User: The target is probable 5-hydroxyisourate hydrolase R09H10.3, from Rhabditomorpha.

Target sequence: MNKFSLFFALTATLMTITESAVPTASISAHVLDISGGSPAGGVQILAYIQQNDDWTKIGSEFTQDNGRVDWVSPDFTLIPGTYRLVYITEPYYKAKNVESFYPYVEVVFNIRDATQHYHVPLTLSPWGYSTYRGS

Starting nanobody sequence: QLQLVETGGGLVKPGGSLRLSCVVSGFPVRRLTMAWVRQAPGKELEWVSSIMALTGRAYYEDSVKGRFTISTDNAKNTLYLQMSSLKPEDTAVYYCAREVDTVGGIDYDHWGQGTQVTVSS

Backbone model:
């Protein structure tokens, strides 16, 4: 059995698996518009980490058509700390000609184990929202 | 106090290259989002490029994509704009600025003095 051929096959398999998986050591988000029962696409999510009582920007991503962002900060290596996500929700409802109570929604949370994946969903309506640590 | 000083402007022929530098003092550049903004003669300010220095994530205005590269050297506390394939329409005063987010969009709360870039035959 040729060592070169075996190495190539293993490398190709690993690349395929990593392309389809949400990376570990990451923060994903999801916006669900529960007033219409649908995902909220095109919502901007700003991401920050706290450093010496200041917020340092680490990401600016838009939800896909399925309402998801796989990694809110794709070029950042996750570290322990306090994080803030800002969901820019008002433009989403303005585009639908719907009045909303919220200009945006902020969620602040702690990460102690930076080797895990963290999911921060937002269930959203014009006049209420909820969030939790999801899976 | 945060201070920004640009250098590296000058006269260059079309198709040429320049690298602009912006030395940041008074605060670590790695904690900032920095931008290059330009003003052509008689025109409004135009956003060119931004970078989140902590991550290296960069953004570009459509007309400069593929020609300009924004970067930081966090150890030297310096922001750069590498410009290549320069065109006469790139002629402007180039400013570095600290970018901040507001509810109404993006704003700039600190500016350098600017450096002139002139692209002509």
């Amino acid at each position: 059995m040729n060592k070169f051929s075996l190495f190539f096959a293993l490398t190709a398999t690993l690349m395929t698996i990593t392309e389809s998986a949400v990376p570990t050591a990451s923060i994903s988000a999801h916006v669900l518009d529960i007033s219409g029962g649908s995902p909220a696409g095109g919502v901007q999510i700003l991401a920050y980490i706290q450093q010496n009582d200041d917020w340092t920007k680490i990401g600016s991503e838009f939800t896909q058509d399925n309402g998801r962002v796989d990694w809110v900060s794709p070029d950042f290596t996750l570290i322990p700390g306090t994080y803030r996500l800002v969901y820019i929700t008002e433009p989403y409802y303005k585009a639908k000609n719907v009045e909303s109570f919220y200009p945006y929604v902020e969620v602040v949370f702690n990460i102690r184990d930076a080797t895990q994946h963290y999911h921060v969903p937002l269930t959203l309506s014009p006049w209420g929202y909820s969030t939790y640590r999801g899976s | 106090q945060l201070q920004l000083v640009e250098t590296g402007g000058g006269l260059v022929k079309p198709g040429g290259s320049l690298r602009l530098s912006c030395v940041v003092s008074g605060f670590p550049v790695r904690r900032l989002t920095m931008a290059w903004v330009r003003q052509a003669p008689g025109k409004e300010l135009e956003w060119v490029s931004s970078i989140m220095a902590l991550t290296g994530r960069a953004y570009y205005e459509d007309s400069v994509k593929g020609r300009f590269t924004i970067s930081t050297d966090n150890a030297k506390n310096t922001l750069y704009l590498q410009m290549s394939s320069l065109k006469p329409e790139d002629t402007a005063v180039y400013y570095c600025a600290r970018e901040v987010d507001t509810v109404g969009g993006i704003d700039y709360d600190h500016w350098g003095q600017g450096t002139q870039v002139t692209v002509s035959s």

All structures and changes in binding discussed here are computational predictions, unconfirmed by measurement.

What does Thr55His+Arg57Lys do in the binder's CDR2?

Reply: It is predicted to be strongly deleterious. In the starting design, Thr55 rests against the target's Ile58, Asp75 and Phe76, while Arg57 forms salt bridges with the target's Glu61 and Asp75. The mutant cannot be placed reliably. Histidine may be too bulky, or lysine may keep the charge without matching arginine's reach. The starting design remains the current lead.

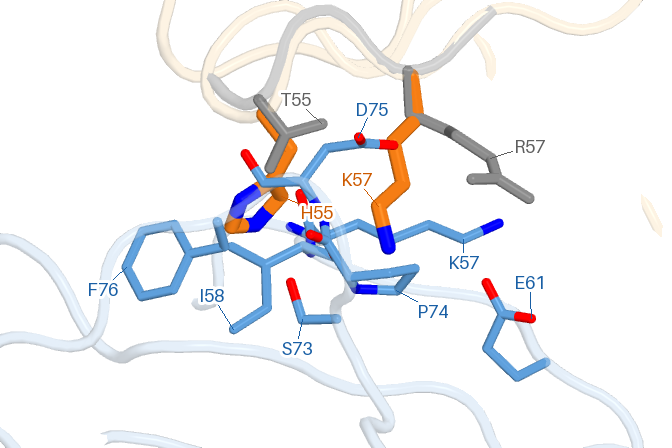
Thr55His+Arg57Lys is overlaid on the starting pose near target Ile58, Glu61, Asp75 and Phe76, with old side chains gray, new ones orange and target residues blue. These views use one predicted model apiece and draw its polar contacts as dashes; some don't hold up in repeat predictions, and the text doesn't count them.

User: What about Val103Ile+Gly104Thr in CDR3?

Reply: Predicted affinity increases, and this mutant becomes the current lead. Ile103 lies against the target's Tyr104, as valine did, and binder position 104 has no lasting contact before or after. The larger hydrophobic side chain may cover the ring better, or threonine may stiffen the loop, but neither mutation can be credited alone.

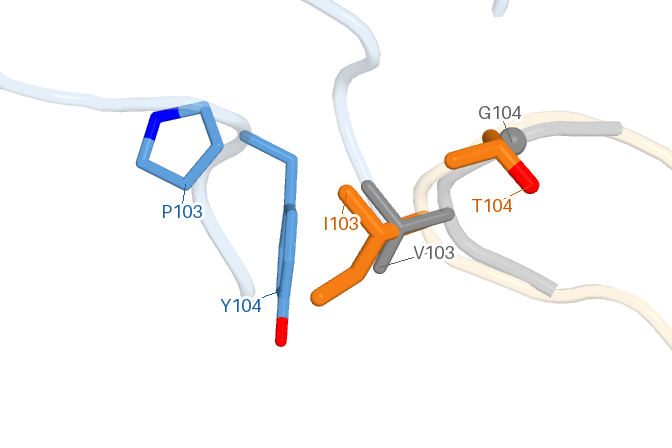
Val103Ile+Gly104Thr is shown with target Pro103 and Tyr104.

User: How does Arg31Gln+Thr55Val compare with that?

Reply: It is predicted to be neutral and is not carried forward. In CDR1, Arg31 leans on the target's Gln51, whereas glutamine only grazes Gln51, Asn52 and Thr56. Val55 keeps threonine's contacts with target Ile58, Asp75 and Phe76. The two are similar in shape, which suggests that the hydroxyl is dispensable in this pose.

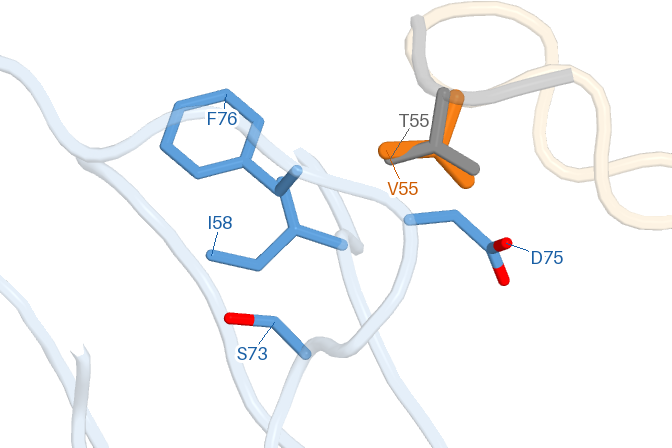
Thr55Val is shown with target Ile58, Ser73, Asp75 and Phe76.

User: And Arg31Gly+Thr104Val?

Reply: The calculation strongly disfavors it and finds no dependable binding mode. Glycine removes the side chain that meets the target's Gln51 and may loosen CDR1. Thr104 has no stable target contact to lose, though valine could alter how CDR3 folds.

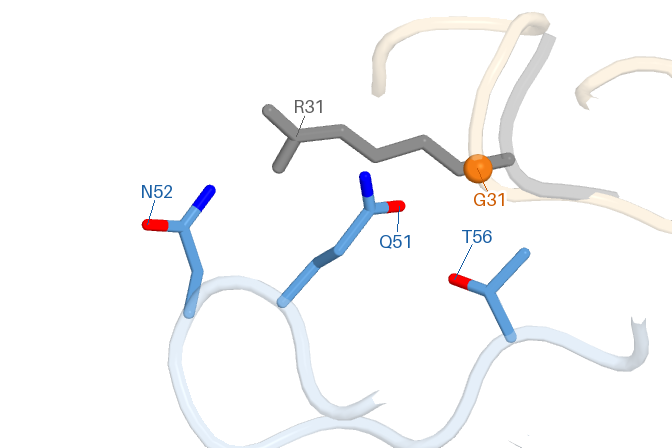
Arg31Gly is shown with target Gln51, Asn52 and Thr56.

User: What happens with Thr102Arg in CDR3?

Reply: Predicted affinity increases greatly, making this the current lead, with Ile103 and Thr104 retained. Neither threonine nor arginine at 102 holds a steady contact with the target, but the pose shifts. The binder's Arg57 gains contact with target Pro74 and loses its salt bridge to Glu61, while the binder's Thr55 loses contact with target Asp75. These changes do not readily explain so large a gain, and the effect may be indirect.

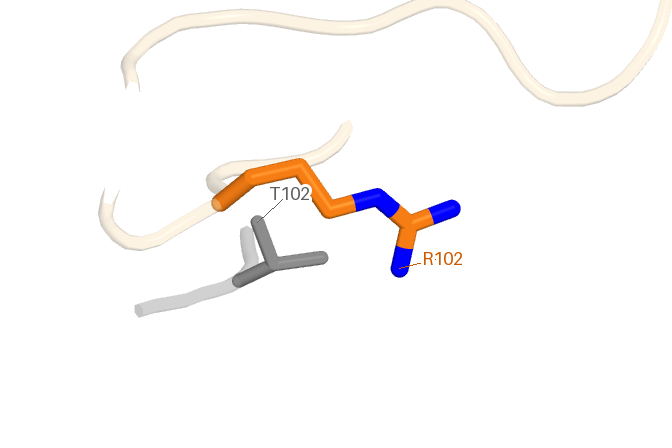
Thr102Arg is shown with no target residue close enough to draw.

User: What does Arg31Ala+Met52Leu do on that background?

Reply: It is predicted to be highly deleterious. In the current lead, Arg31 lies against target Gln51, hydrogen-bonds to its backbone and forms a salt bridge with target Asp54. Alanine merely brushes Gln51 and Thr56. In CDR2, Leu52 keeps methionine's contacts with target Lys57, Ile58 and Gly59, and the binder's Arg57 gains a salt bridge to target Glu19. Losing Arg31's polar contacts is a plausible cause, although the branched leucine may also fit less well.

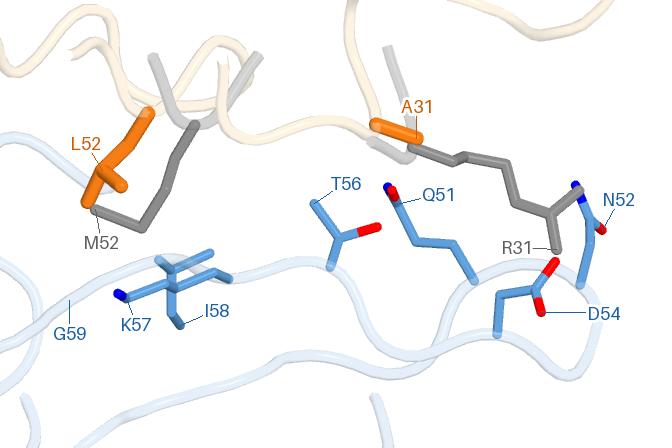
Arg31Ala+Met52Leu is shown with target Gln51, Asp54, Lys57, Ile58 and Gly59.

User: How does Thr55Val+Arg57Gln fare?

Reply: Predicted affinity decreases sharply, and the mutant's placement is uncertain. Thr55 sits against target Ile58 and Phe76, while Arg57 rests on target Pro74 and pairs with Asp75. Neutral glutamine cannot form that salt bridge. This seems the likelier cause, since Val55 appears in an earlier neutral mutant, though that comparison predates the shift in pose.

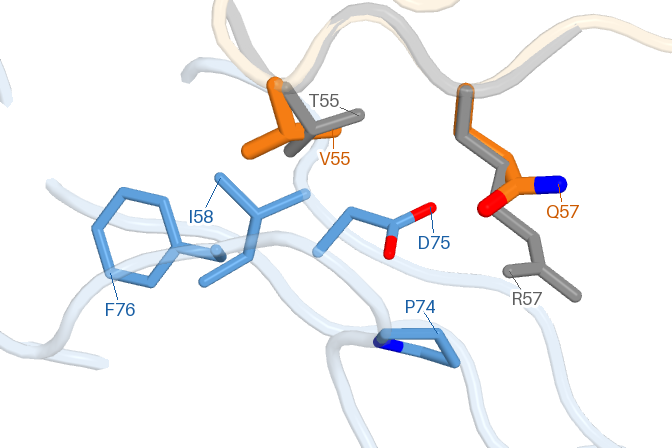
Thr55Val+Arg57Gln is overlaid on the lead's pose near target Ile58, Pro74, Asp75 and Phe76.

User: What about Leu54Gly+Thr55Ile in CDR2?

Reply: This pair is heavily disfavored by the calculation, with no convincing complex. Leu54 normally contacts target Thr56 and Phe76, sharing the latter with Thr55. Glycine removes that hydrophobic cover, and isoleucine may crowd the neighboring space by target Ile58. Either could be responsible.

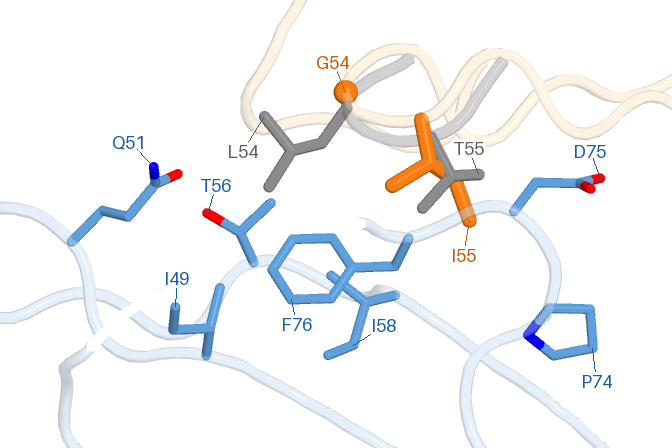
Leu54Gly+Thr55Ile is overlaid on the lead's pose near target Thr56, Ile58 and Phe76.

User: And Arg57His+Asp101Trp?

Reply: It is predicted to be strongly deleterious. In CDR3, Asp101 fits against target Leu46 and Lys57, hydrogen-bonds to Tyr48 and forms a salt bridge with that lysine. Tryptophan is much larger and uncharged, while a short, mostly neutral histidine is unlikely to replace Arg57 at target Asp75. No reliable pose emerges, perhaps because both charge pairs are lost.

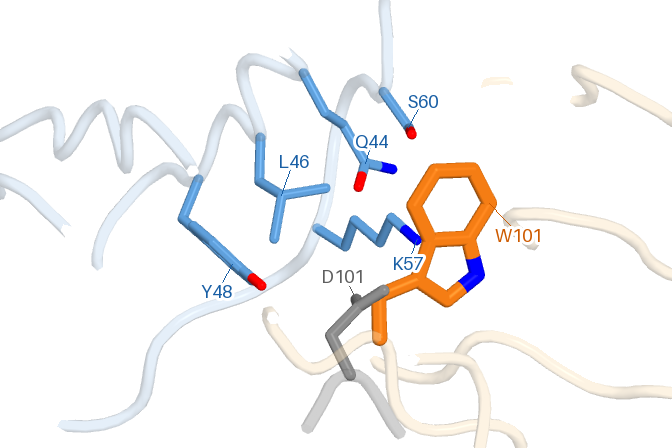
Asp101Trp is overlaid on the lead's pose near target Leu46, Tyr48 and Lys57.

User: What does Met52Val do by itself?

Reply: Predicted affinity decreases steeply, and the binder has no well-defined position. Met52 lies along target Lys57, Ile58 and Gly59. Valine is shorter and branches next to the backbone, so it probably cannot follow that strand as flexible methionine does.

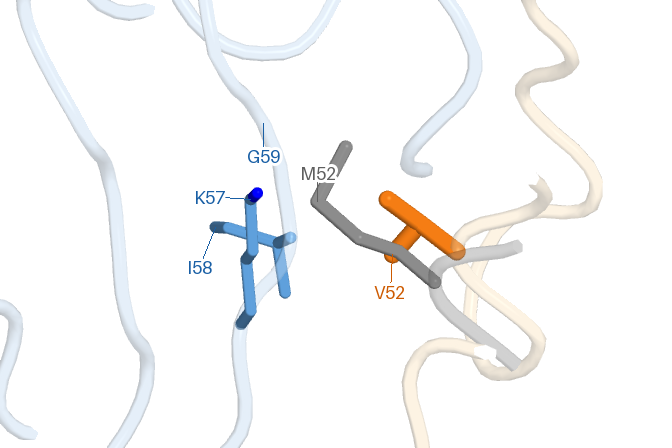
Met52Val is shown with target Lys57, Ile58 and Gly59.

User: How about Tyr59Trp in CDR2?

Reply: The calculation strongly disfavors it and gives no trustworthy pose. Tyr59 only skims target Ser60 and Glu61, so lost contacts hardly explain the result. The larger ring may crowd the interface edge or disturb nearby binder residues.

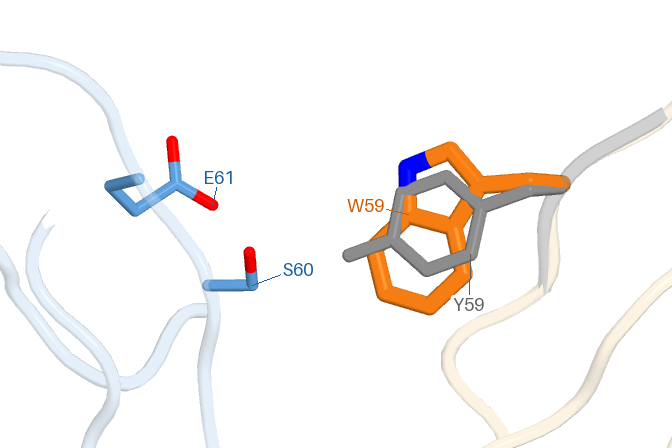
Tyr59Trp is overlaid on the lead's pose near target Ser60 and Glu61.

User: What is the prediction for Arg57His+Glu99Asp?

Reply: A large decrease in predicted affinity, with the binding mode unresolved. Histidine again replaces the arginine that engages target Pro74 and Asp75. Glu99, in CDR3, has only marginal contact with target Lys57, and aspartate keeps its charge with less reach. The lost salt bridge is the more obvious suspect, but it is not isolated here.

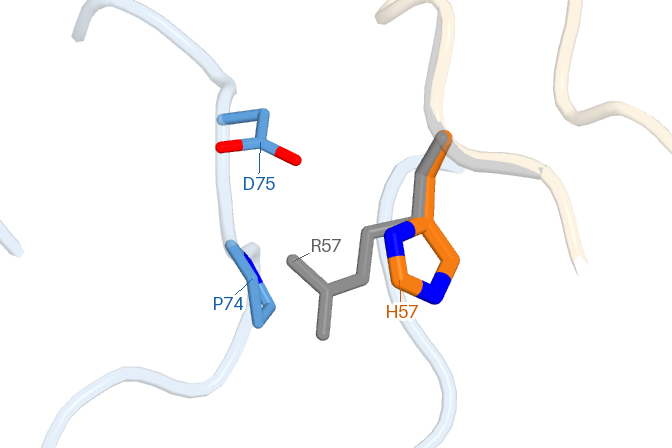
Arg57His is overlaid on the lead's pose near target Pro74 and Asp75.

User: And Arg57Ser+Ile103Val?

Reply: This mutant is predicted to be highly deleterious and cannot be positioned with confidence. Serine lacks the length and charge that arginine offers target Pro74 and Asp75. Valine restores the starting residue opposite target Tyr104 and may give up some hydrophobic contact as well.

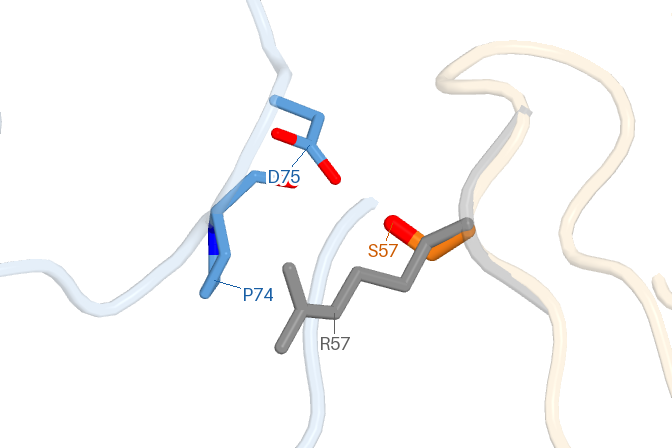
Arg57Ser is overlaid on the lead's pose near target Pro74 and Asp75.

User: What about Asp101Gly alone?

Reply: It is strongly disfavored by the calculation, leaving no settled pose. Glycine has no side chain to meet target Leu46, Tyr48 or Lys57. This single mutation points to the importance of aspartate's hydrogen bond and salt bridge, though added loop flexibility may contribute.

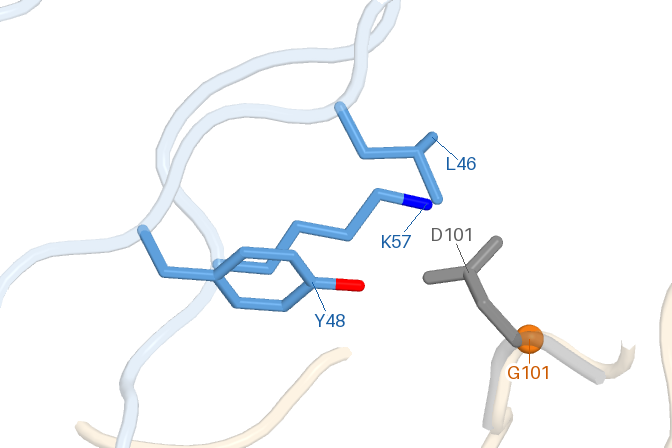
Asp101Gly is overlaid on the lead's pose near target Leu46, Tyr48 and Lys57.

User: How does Ile103Thr do?

Reply: Predicted affinity decreases greatly, and the complex becomes uncertain. Isoleucine presents a nonpolar surface to target Tyr104. Threonine is similarly branched but smaller and polar, so this position appears to need hydrophobic bulk.

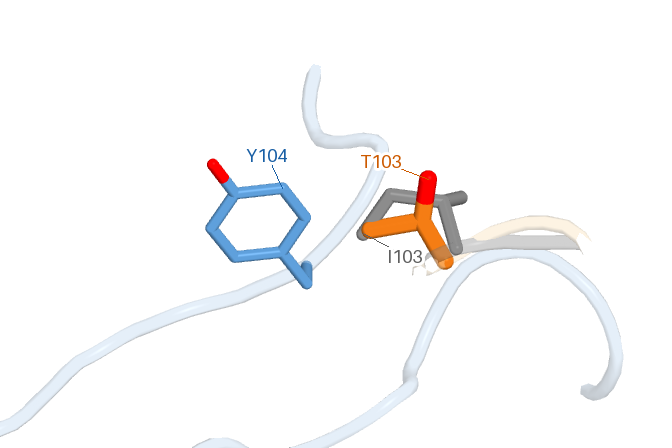
Ile103Thr is overlaid on the lead's pose near target Tyr104.

User: What does Thr33Gln do in CDR1?

Reply: It is predicted to be strongly deleterious, with no reliable placement. Thr33 makes only glancing contact with target Lys57, which does not explain the loss. A longer side chain might interfere where the binder's Met52 and Asp101 meet that same lysine.

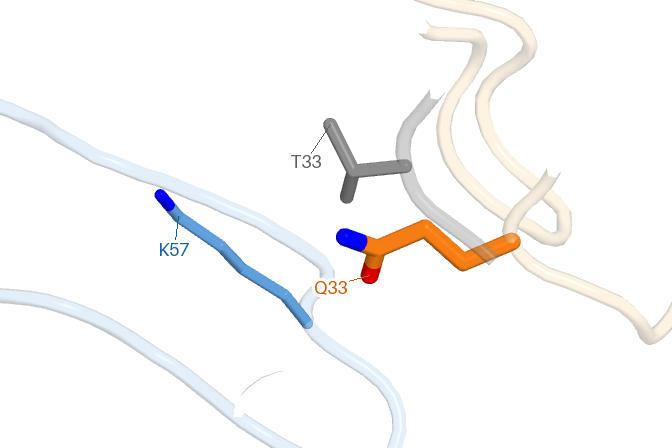
Thr33Gln is shown with target Lys57.

User: And Arg57Phe+Asp101Gly?

Reply: The calculation heavily disfavors the pair and finds no clear pose. Both salt bridges, to target Asp75 and Lys57, become impossible. Asp101Gly is already strongly disfavored alone, so this says little about phenylalanine itself.

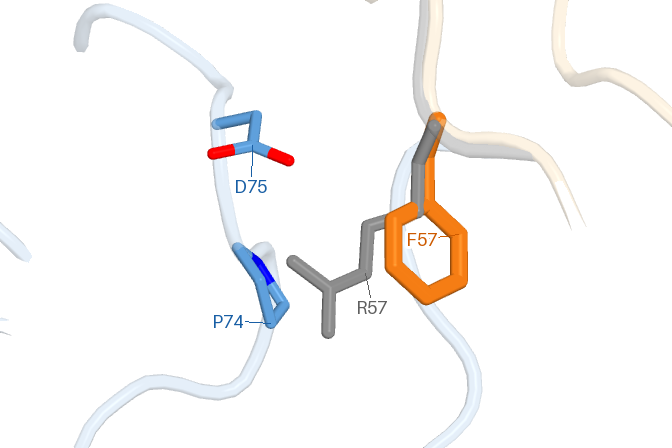
Arg57Phe is overlaid on the lead's pose near target Pro74 and Asp75.

User: What about Thr55His by itself?

Reply: Predicted affinity decreases sharply, and no dependable complex results. Threonine nestles against target Ile58 and Phe76, where an imidazole ring probably lacks room. That fits the earlier tolerance of similarly sized valine, and means Arg57Lys need not be the cause of the first mutant's result.

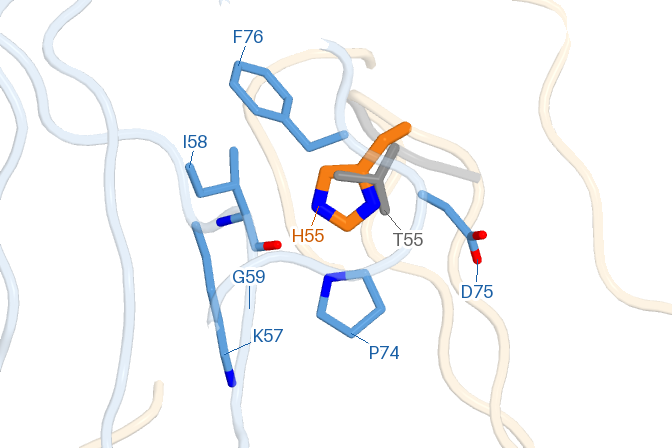
Thr55His is overlaid on the lead's pose near target Ile58, Asp75 and Phe76.

User: Which design is best overall, and what does this target want from a binder?

Reply: The best carries Thr102Arg+Val103Ile+Gly104Thr, with a confidently modelled interface and much higher predicted affinity than the start.

Final sequence: QLQLVETGGGLVKPGGSLRLSCVVSGFPVRRLTMAWVRQAPGKELEWVSSIMALTGRAYYEDSVKGRFTISTDNAKNTLYLQMSSLKPEDTAVYYCAREVDRITGIDYDHWGQGTQVTVSS

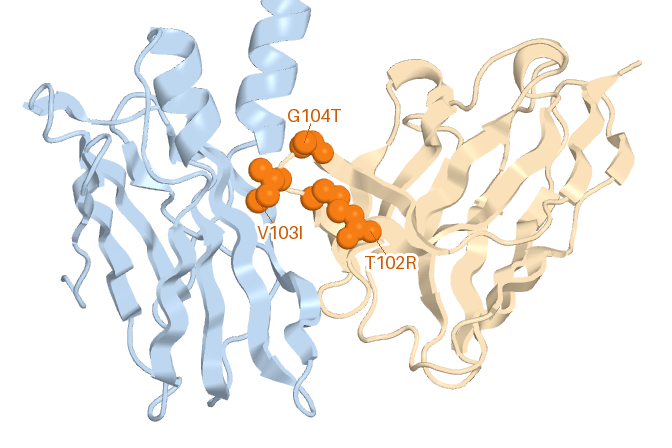
The final complex is shown with the target pale blue, the binder pale orange and side chains that differ from the start as orange spheres.

The predictions favor close packing flanked by complementary charges. In CDR2, that means a long, flexible Met52 along target Lys57 to Gly59, a hydrophobic Leu54 against target Thr56 and Phe76, and a compact residue at 55 against target Ile58 and Phe76. In CDR3, they favor a small acidic Asp101 for target Tyr48 and Lys57, and a nonpolar Ile103 for target Tyr104. Arg102 is strongly favored despite having no steady contact.

Arg57 facing target Asp75 and Arg31 facing target Gln51 and Asp54 also look worth keeping, although neither is mutated alone. The predictions argue against removing these charge pairs, shortening Met52 or making position 103 polar. They also disfavor added bulk at binder positions 33, 55 and 59, even where the existing contact is light.